The binder covered a surface made of a glycine-rich loop, nearby arginines, a proline-containing loop and one partly hydrophobic face of a helix. This surface belonged to the target, 30S ribosomal protein S6--L-glutamate ligase from Planctomycetota. The design, a 79-residue minibinder, met it with two helices and the loop between them.

Target sequence: MHLAVLASGNSWYLNDLRRAAAHRHRIDQVAFDLLRSHLHGSAAQVHSQNRDLAEYSAVLVRTMPPGSLERVVFRMDALAQLEATGTPVINSPRAIESAVDKYLALAKLQAVGLPIPPTVVCQSKDDAMDAFSALGGDVVVKPLFGGEGRGICRIADPDVAFRTFKALLQIDAVLYLQQFIDHEGCDLRLFVVGDEVLGIRRRNPSDWRTNVSRGAIAEPLDITIDLMEIAQRAARAVGAEIAGVDLLDGRDGRRWVLEVNAVPGWKALAETLEMDVAARVLTFIETRVEIQE

Starting binder: MTFEEMKEVLEELLPDFIELIEDDDSENSWELFWQARFLRALLSDLIDYYYERGDPEEVEFLYEFLRRFEQYFDDEDDN

In silico complex, binder last:
């Protein structure tokens, strides 16, 4: 197949896809910031630079570069018009929009009955201080947008909370507070690709964060039927066909869904499982394209 | 306010910022800008707060943390 990948030219994931594609698939890098649409006749034409995206077998969406709200909205709307004309866009721009917004993603997970940690999202310091108390005085403060667990902090002191919310409001941030779930320094990263679910366990005995970048050790995870069902249900809740799903087991034995990512990375997963995850992604897209034909 | 918890917040935020600087992917520039603004706002408030209290060890830690953070911007003139 001829696949367009919306990514930077330096993307590790683009290079991994090109390696896995070998001579079986053609992979073209296309740029988000060069998306244009011509509204003419009966259908929208969507290009990146001089490349008509409708001529590709599919479009795989990777990380969007920074932009104003107006640019983000246009890029997603242009991809939605491309999808409406029959070109597969993976993930769908609607799924990406739902997942990138941590508030909307959690609301959708809750709506399908998946357990999420108690969460308050607000825009004023007084509401945030009230939420801090209502959540039990031990919270995780997160940026509304962002990836890879970056920019989160745990706060258990009300004066620290006050200073943190003051600083966030100075930069016009939305205040996102989530109850801290007491856990044994371990979480689960699941990767959904169509009907297949892969996973790792991340363990960090010295830090409540479990990201590998913070010194967490990743180990293979056996995917049980329960884990498969949770991951697939989480992906479907946001409409993602390829998704990262983060789970957390509390000390009380309760399992929580923390996050769904519609532009998931697979580098650590592939290394830990010693598996060609990019090849699995390409096989899924090829099958998806053949079914839609 | 426990200064020890504030130190933990700062030490939680700095590695994420360093990760973004060390990533060659231009797609991270928004997150880098956002986190730099957050860290600056937080450090500015904390330095003023502890300076007004006359807490010299806390102020010294915050200025040292600020130096660690700002060294990543000493090269912004390099473009």
């Amino acid at each position: 197949m001829h696949l367009a990948v919306l990514a930077s030219g330096n993307s590790w994931y683009l290079n991994d896809l090109r390696r896995a594609a070998a001579h079986r698939h053609r992979i073209d890098q296309v740029a988000f910031d060069l998306l244009r649409s011509h509204l003419h006749g009966s259908a929208a034409q969507v290009h990146s630079q001089n490349r008509d995206l409708a001529e590709y077998s599919a479009v795989l969406v990777r990380t969007m570069p920074p932009g104003s709200l107006e640019r983000v909205v246009f890029r997603m709307d242009a991809l939605a018009q491309l999808e409406a004309t029959g070109t597969p866009v993976i993930n769908s721009p609607r799924a990406i929009e739902s997942a990138v917004d941590k508030y909307l993603a959690l609301a959708k997970l809750q709506a399908v009955g998946l357990p999420i940690p108690p969460t308050v999202v607000c825009q004023s310091k007084d509401d945030a201080m009230d939420a801090f108390s209502a959540l039990g005085g031990d919270v995780v403060v997160k940026p509304l947008f962002g990836g890879e667990g970056r920019g989160i902090c745990r706060i258990a002191d009300p004066d620290v909370a006050f200073r943190t919310f003051k600083a966030l409001l100075q930069i016009d941030a939305v205040l996102y507070l989530q109850q801290f779930i007491d856990h044994e320094g371990c979480d689960l990263r699941l990767f959904v690709v169509g009907d297949e679910v892969l996973g790792i366990r991340r363990r960090n005995p010295s830090d409540w964060r479990t990201n590998v970048s913070r010194g967490a050790i990743a180990e293979p995870l056996d995917i049980t039927i329960d884990l498969m069902e949770i991951a697939q249900r989480a992906a479907r809740a946001v409409g993602a066909e390829i998704a990262g799903v983060d789970l957390l087991d509390g000390r009380d034995g309760r399992r929580w869904v923390l996050e769904v990512n519609a532009v998931p990375g697979w580098k650590a997963l592939a290394e830990t499982l010693e598996m060609d995850v990019a090849a699995r992604v390409l096989t899924f897209i090829e099958t998806r394209v053949e079914i839609q034909e | 306010m426990t200064f020890e918890e504030m130190k933990e917040v700062l030490e939680e935020l700095l590695p994420d910022f360093i990760e973004l600087i060390e990533d060659d992917d231009s797609e991270n520039s928004w997150e880098l800008f956002w986190q730099a603004r957050f860290l600056r706002a937080l450090l500015s408030d904390l330095i003023d707060y502890y300076y007004e209290r006359g807490d010299p060890e806390e102020v010294e830690f915050l200025y040292e943390f600020l130096r660690r953070f700002e060294q990543y911007f000493d090269d912004e003139d390099d473009n």

All structures and binding effects described here were computed, not measured. Each step mutated the best design so far, called the template, and was judged against it.

## Step 1: Positions 5 and 34

E5->V with W34->Y was predicted to be helpful, and the pair entered the template. Binder E5 had lain near target D157, and valine kept that contact without the like charge. Tyrosine retained the tryptophan's packing against target P143 and L168 but no longer reached I171. Relief of repulsion was a plausible cause, though neither mutation was tested alone.

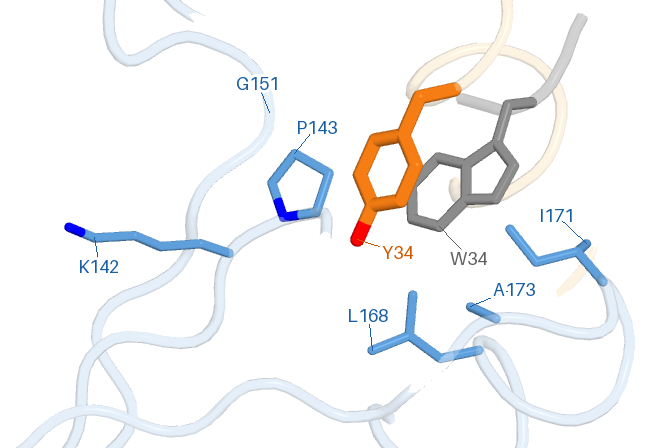
W34->Y near target P143, L168 and I171, with the old side chain gray, the new one orange and target residues blue. Only one of the repeated predictions is pictured each time, with dashes for its possible hydrogen bonds; the text follows the consensus of the predictions, so the two can differ.

## Step 2: Positions 16, 29 and 37

D16->Y, S29->D and R37->Y made a far poorer predicted binder and were discarded. The model could not place the variant reliably. In the template, binder D16 had formed salt bridges with target R209 and R214, which a neutral tyrosine could not replace. Disturbing binder S29 at target P66, or binder R37 at target I171, may also have contributed.

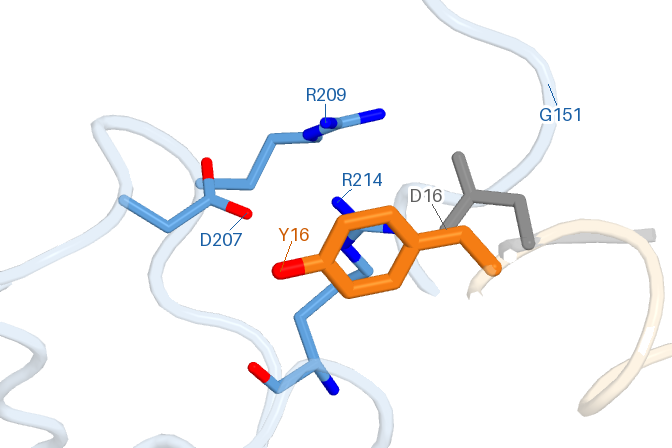
D16->Y laid onto the template's pose, near target R209 and R214.

## Step 3: Positions 29 and 41

With S29->Y and A41->T, computed binding went down steeply, so the template stood. Binder S29 had rested against target P66, and binder A41 against target A167. Larger side chains may have crowded these close approaches, but no dependable structure emerged to show it.

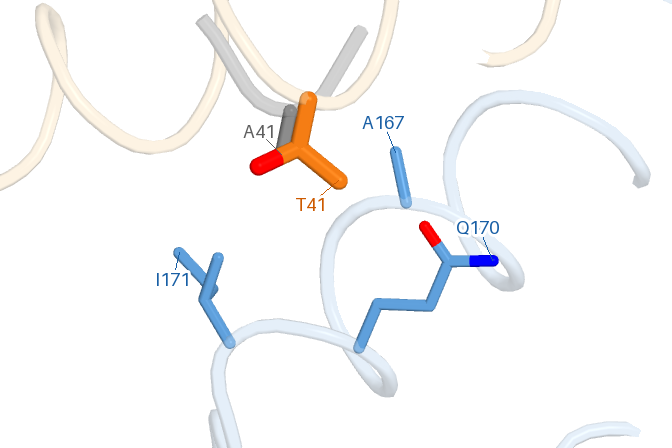
A41->T beside target A167, Q170 and I171.

## Step 4: Positions 12, 27 and 31

E12->K, E27->Q and E31->S were together predicted to be harmful and were not kept. Binder K12 hydrogen-bonded to target R209 through its backbone, while binder Q27 had a hydrogen bond to target R62 in place of a salt bridge. Serine lost the glutamate's hydrogen bond to the backbone of target G147. Removing acids near several target arginines may have worsened the charge match.

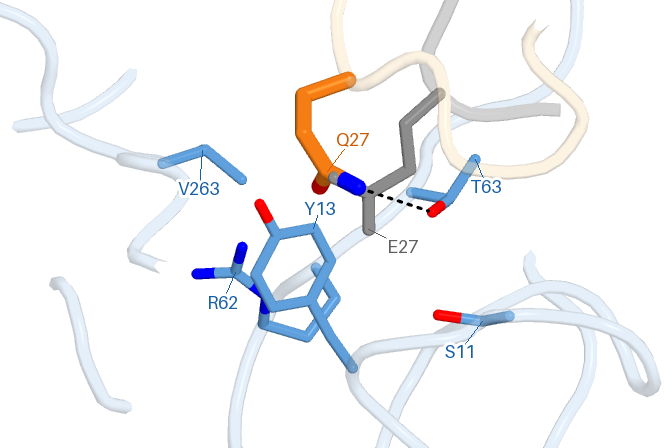
E27->Q among target S11, Y13, R62 and T63.

## Step 5: Position 31

E31->S alone left the design less likely to bind, by the model, and glutamate stayed. Binder E31 had hydrogen-bonded to the backbone of target G147 and leaned on R150, whereas serine only grazed them. Glycine-rich loops often offer backbone NH groups to anions, and serine probably lacked both the reach and the charge. This loss could account for at least part of the previous result.

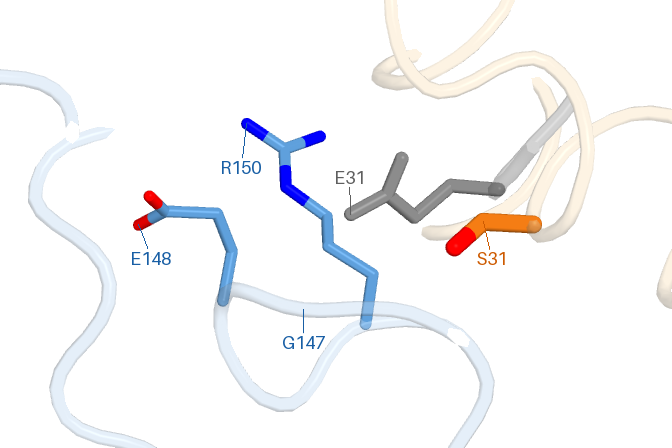
E31->S beside target G147, E148 and R150.

## Step 6: Positions 30 and 37

W30->L with R37->T was predicted to be very harmful and was dropped. The variant had no trustworthy placement. Binder W30 had lain against target M64, P65, P66 and V72 and hydrogen-bonded to the M64 backbone, and leucine offered neither the broad ring nor its NH donor. Threonine was probably too short to reproduce the contacts of binder R37 with target I171, so either mutation could have been responsible.

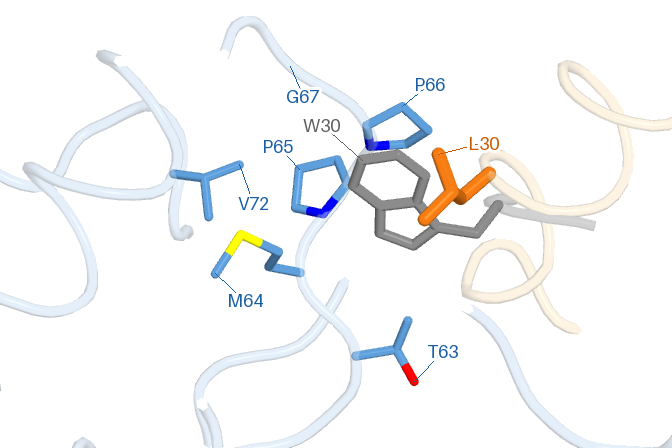
W30->L laid onto the template's pose, near target M64, P65, P66 and V72.

## Step 7: Position 46

The single mutation L46->R sent computed binding far down, and leucine was retained. Binder L46 had no persistent target contact in the template, and the variant could not be positioned with confidence, so contacts did not explain the result. Repulsion from target R163 and K166, or disturbed packing within the binder, were possibilities.

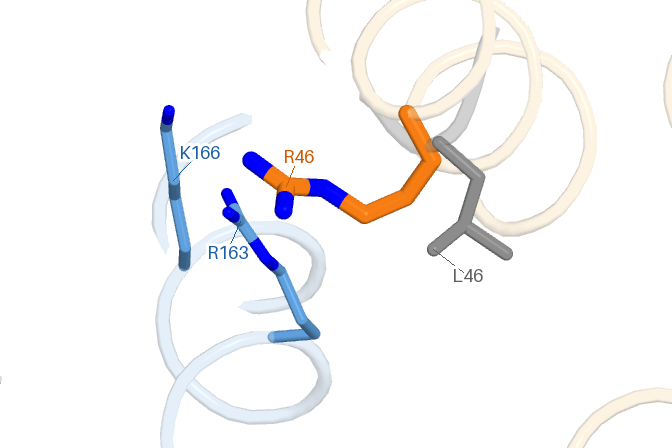
L46->R laid onto the template's pose, near target R163 and K166.

## Step 8: Position 15

P15->Y gave a better predicted binder and was carried forward. Proline had only brushed target R214, but tyrosine packed against it, and binder E12 gained a salt bridge to the same arginine. An aromatic ring suits the flat, cationic end of arginine, which probably explained the gain. Removing a proline may also have steadied the binder's first helix.

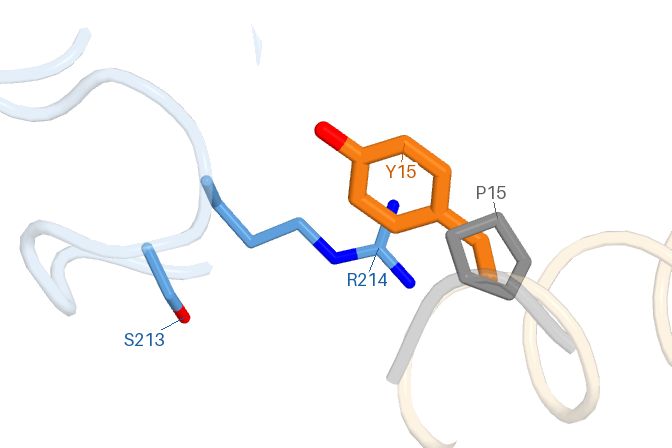
P15->Y beside target S213 and R214.

## Step 9: Positions 28 and 41

After N28->D and A41->M the design was much less likely to bind, by the model, and the template was unchanged. Binder D28 gained a hydrogen bond to the backbone of target G147, and methionine reached beyond target A167 to Q170 and I171. Meanwhile, binder E27 lost its packing with target Y13 and its salt bridge to R62. The added contacts may have come at the price of a shifted fit, but the size of the drop remained unexplained.

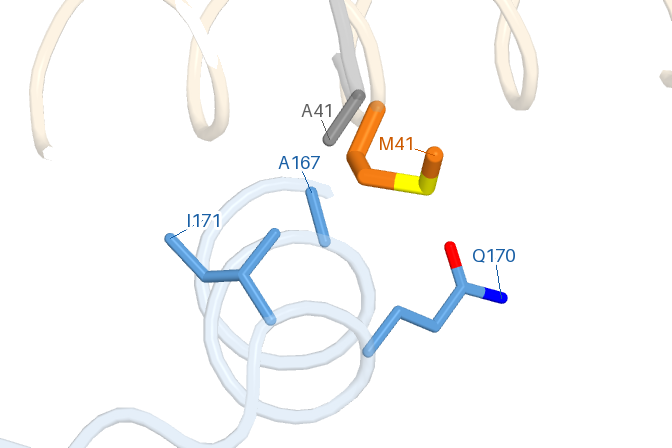
A41->M beside target A167, Q170 and I171.

## Step 10: Positions 27, 35 and 37

With E27->G, Q35->I and R37->K, computed binding went up greatly, and all three joined the template. Glycine gave up the glutamate's contacts with target S11, Y13, R62 and T63. Isoleucine settled against target R150 and G151, where glutamine had made only a glancing contact with G151. Lysine still touched target I171, without the arginine's hydrogen bond.

Binder L13 and D16 also gained contacts with target G151. A nonpolar side chain at position 35 and a more flexible loop may have let the binder seat more closely, although no mutation could be credited separately.

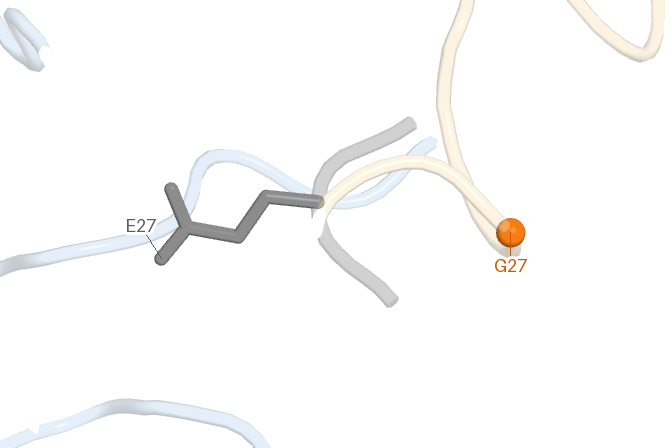
E27->G, with the old binder laid onto the new pose and no target residue near enough to draw.

## Step 11: Positions 25, 31 and 38

D25->E, E31->D and F38->E were predicted to be strongly harmful and were rejected. No reliable complex was obtained. Binder F38 had covered target T164, A167 and L168, a largely nonpolar patch probably ill suited to a carboxylate. Changes in side-chain length may also have broken the hydrogen bonds from binder E31 to the backbone of target G147, E148 and G149, and from binder D25 to target S11 and W12.

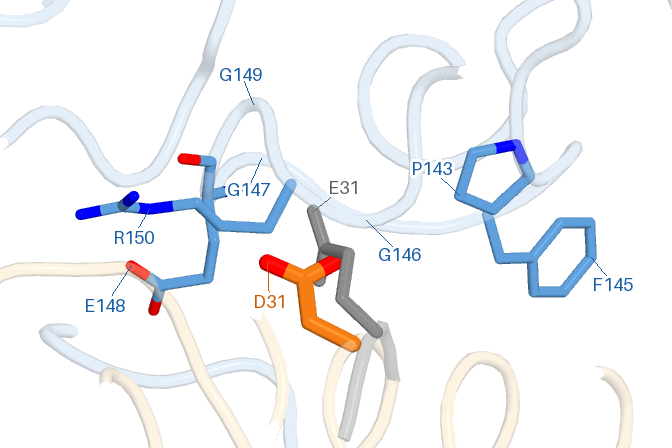
E31->D laid onto the template's pose, beside the target loop from F145 to R150.

## Step 12: Positions 24, 31 and 38

D24->P, E31->Q and F38->V produced a much poorer predicted binder, which was set aside. Proline gained contacts with target S8 and N10. Glutamine kept the hydrogen bond to target G147 but lost those to E148 and G149, suggesting that charge mattered as well as length. Valine reached only L168 of the target patch that phenylalanine had covered, a second possible cost.

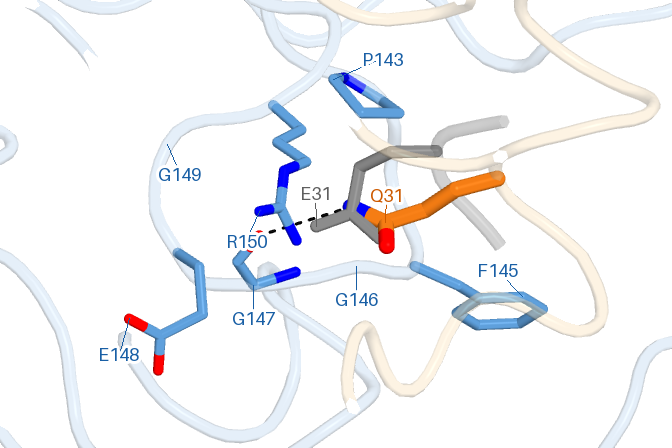
E31->Q beside target G146, G147, E148 and G149.

## Step 13: Positions 25, 31 and 49

D25->E, E31->D and Y49->R lowered computed binding sharply, and none was adopted. Binder E25 still touched target S11 but lost the aspartate's hydrogen bonds. Binder D31 merely skimmed the glycine-rich loop, apparently too short despite its charge. Binder R49 kept the tyrosine's contact with target R163 but brought like charges together. Any of these could have contributed.

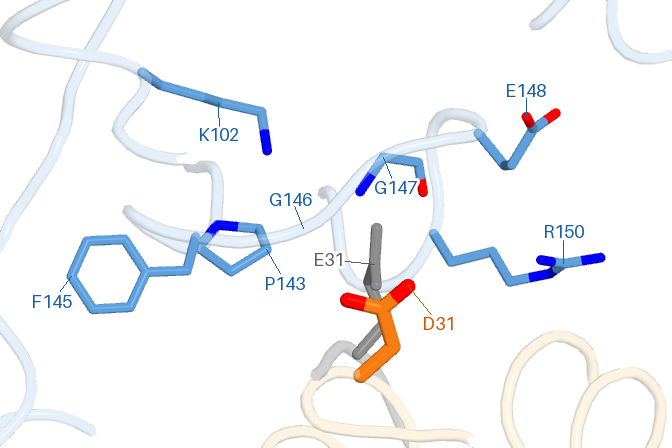
E31->D near target F145, G146, G147 and R150.

## Step 14: Positions 6, 29 and 30

M6->A, S29->R and W30->F made binding less likely, by the model, and the template was kept. Alanine lost most of the methionine's contact with target V160 and R163. Arginine lay against target P66, whereas serine had touched E148. Phenylalanine held on to target F145 but lost the hydrogen bond to M64 and the packing with P65, P66, V72 and G146. The smaller ring seemed only a partial substitute, though its effect was not isolated.

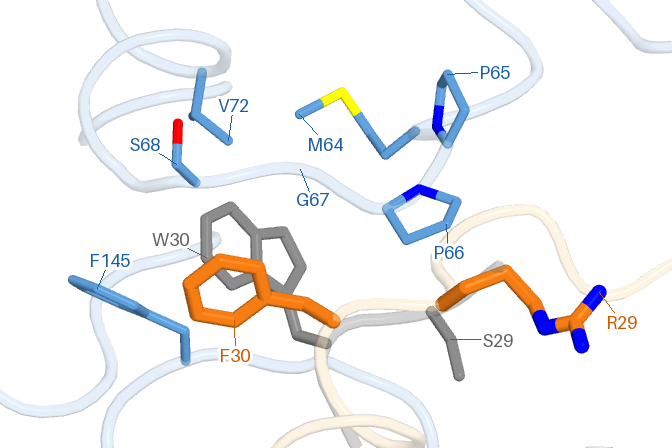
W30->F and S29->R near target M64, P65, P66, V72 and F145.

## The resulting interface

The best design came from step 10 and was a far better predicted binder than the start. It carried E5->V, P15->Y, E27->G, W34->Y, Q35->I and R37->K, and its interface was modelled with confidence.

Final binder: MTFEVMKEVLEELLYDFIELIEDDDSGNSWELFYIAKFLRALLSDLIDYYYERGDPEEVEFLYEFLRRFEQYFDDEDDN

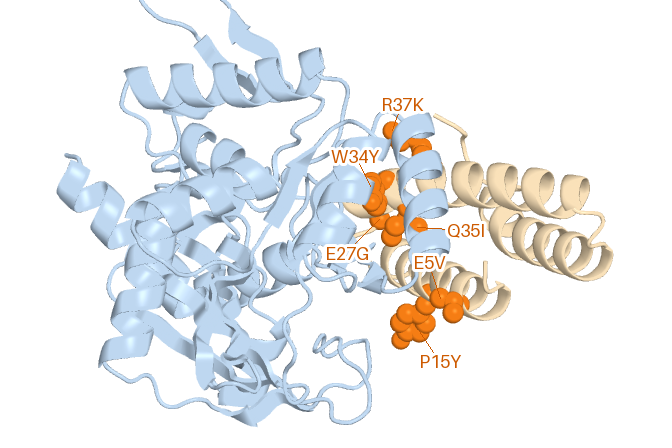
The final complex, with the target pale blue, the binder pale orange and side chains that differ from the start as orange spheres.

The predictions favored a glutamate at binder position 31, long enough to reach the backbone of the glycine-rich loop, and a tyrosine at 15 against target R214. Single mutations supported both choices, as well as leucine over arginine at 46. With less certainty, the grouped mutations and contacts favored an acid at binder position 16 among the target's arginines, aspartate at 25, tryptophan at 30 against the prolines, a nonpolar side chain at 35, and phenylalanine at 38 with a small residue at 41 along the target helix.

The predictions disfavored shortening or neutralizing binder E31, shrinking the aromatic anchors, adding bulk at binder positions 29 or 41, and placing like charges beside target D157 or R163.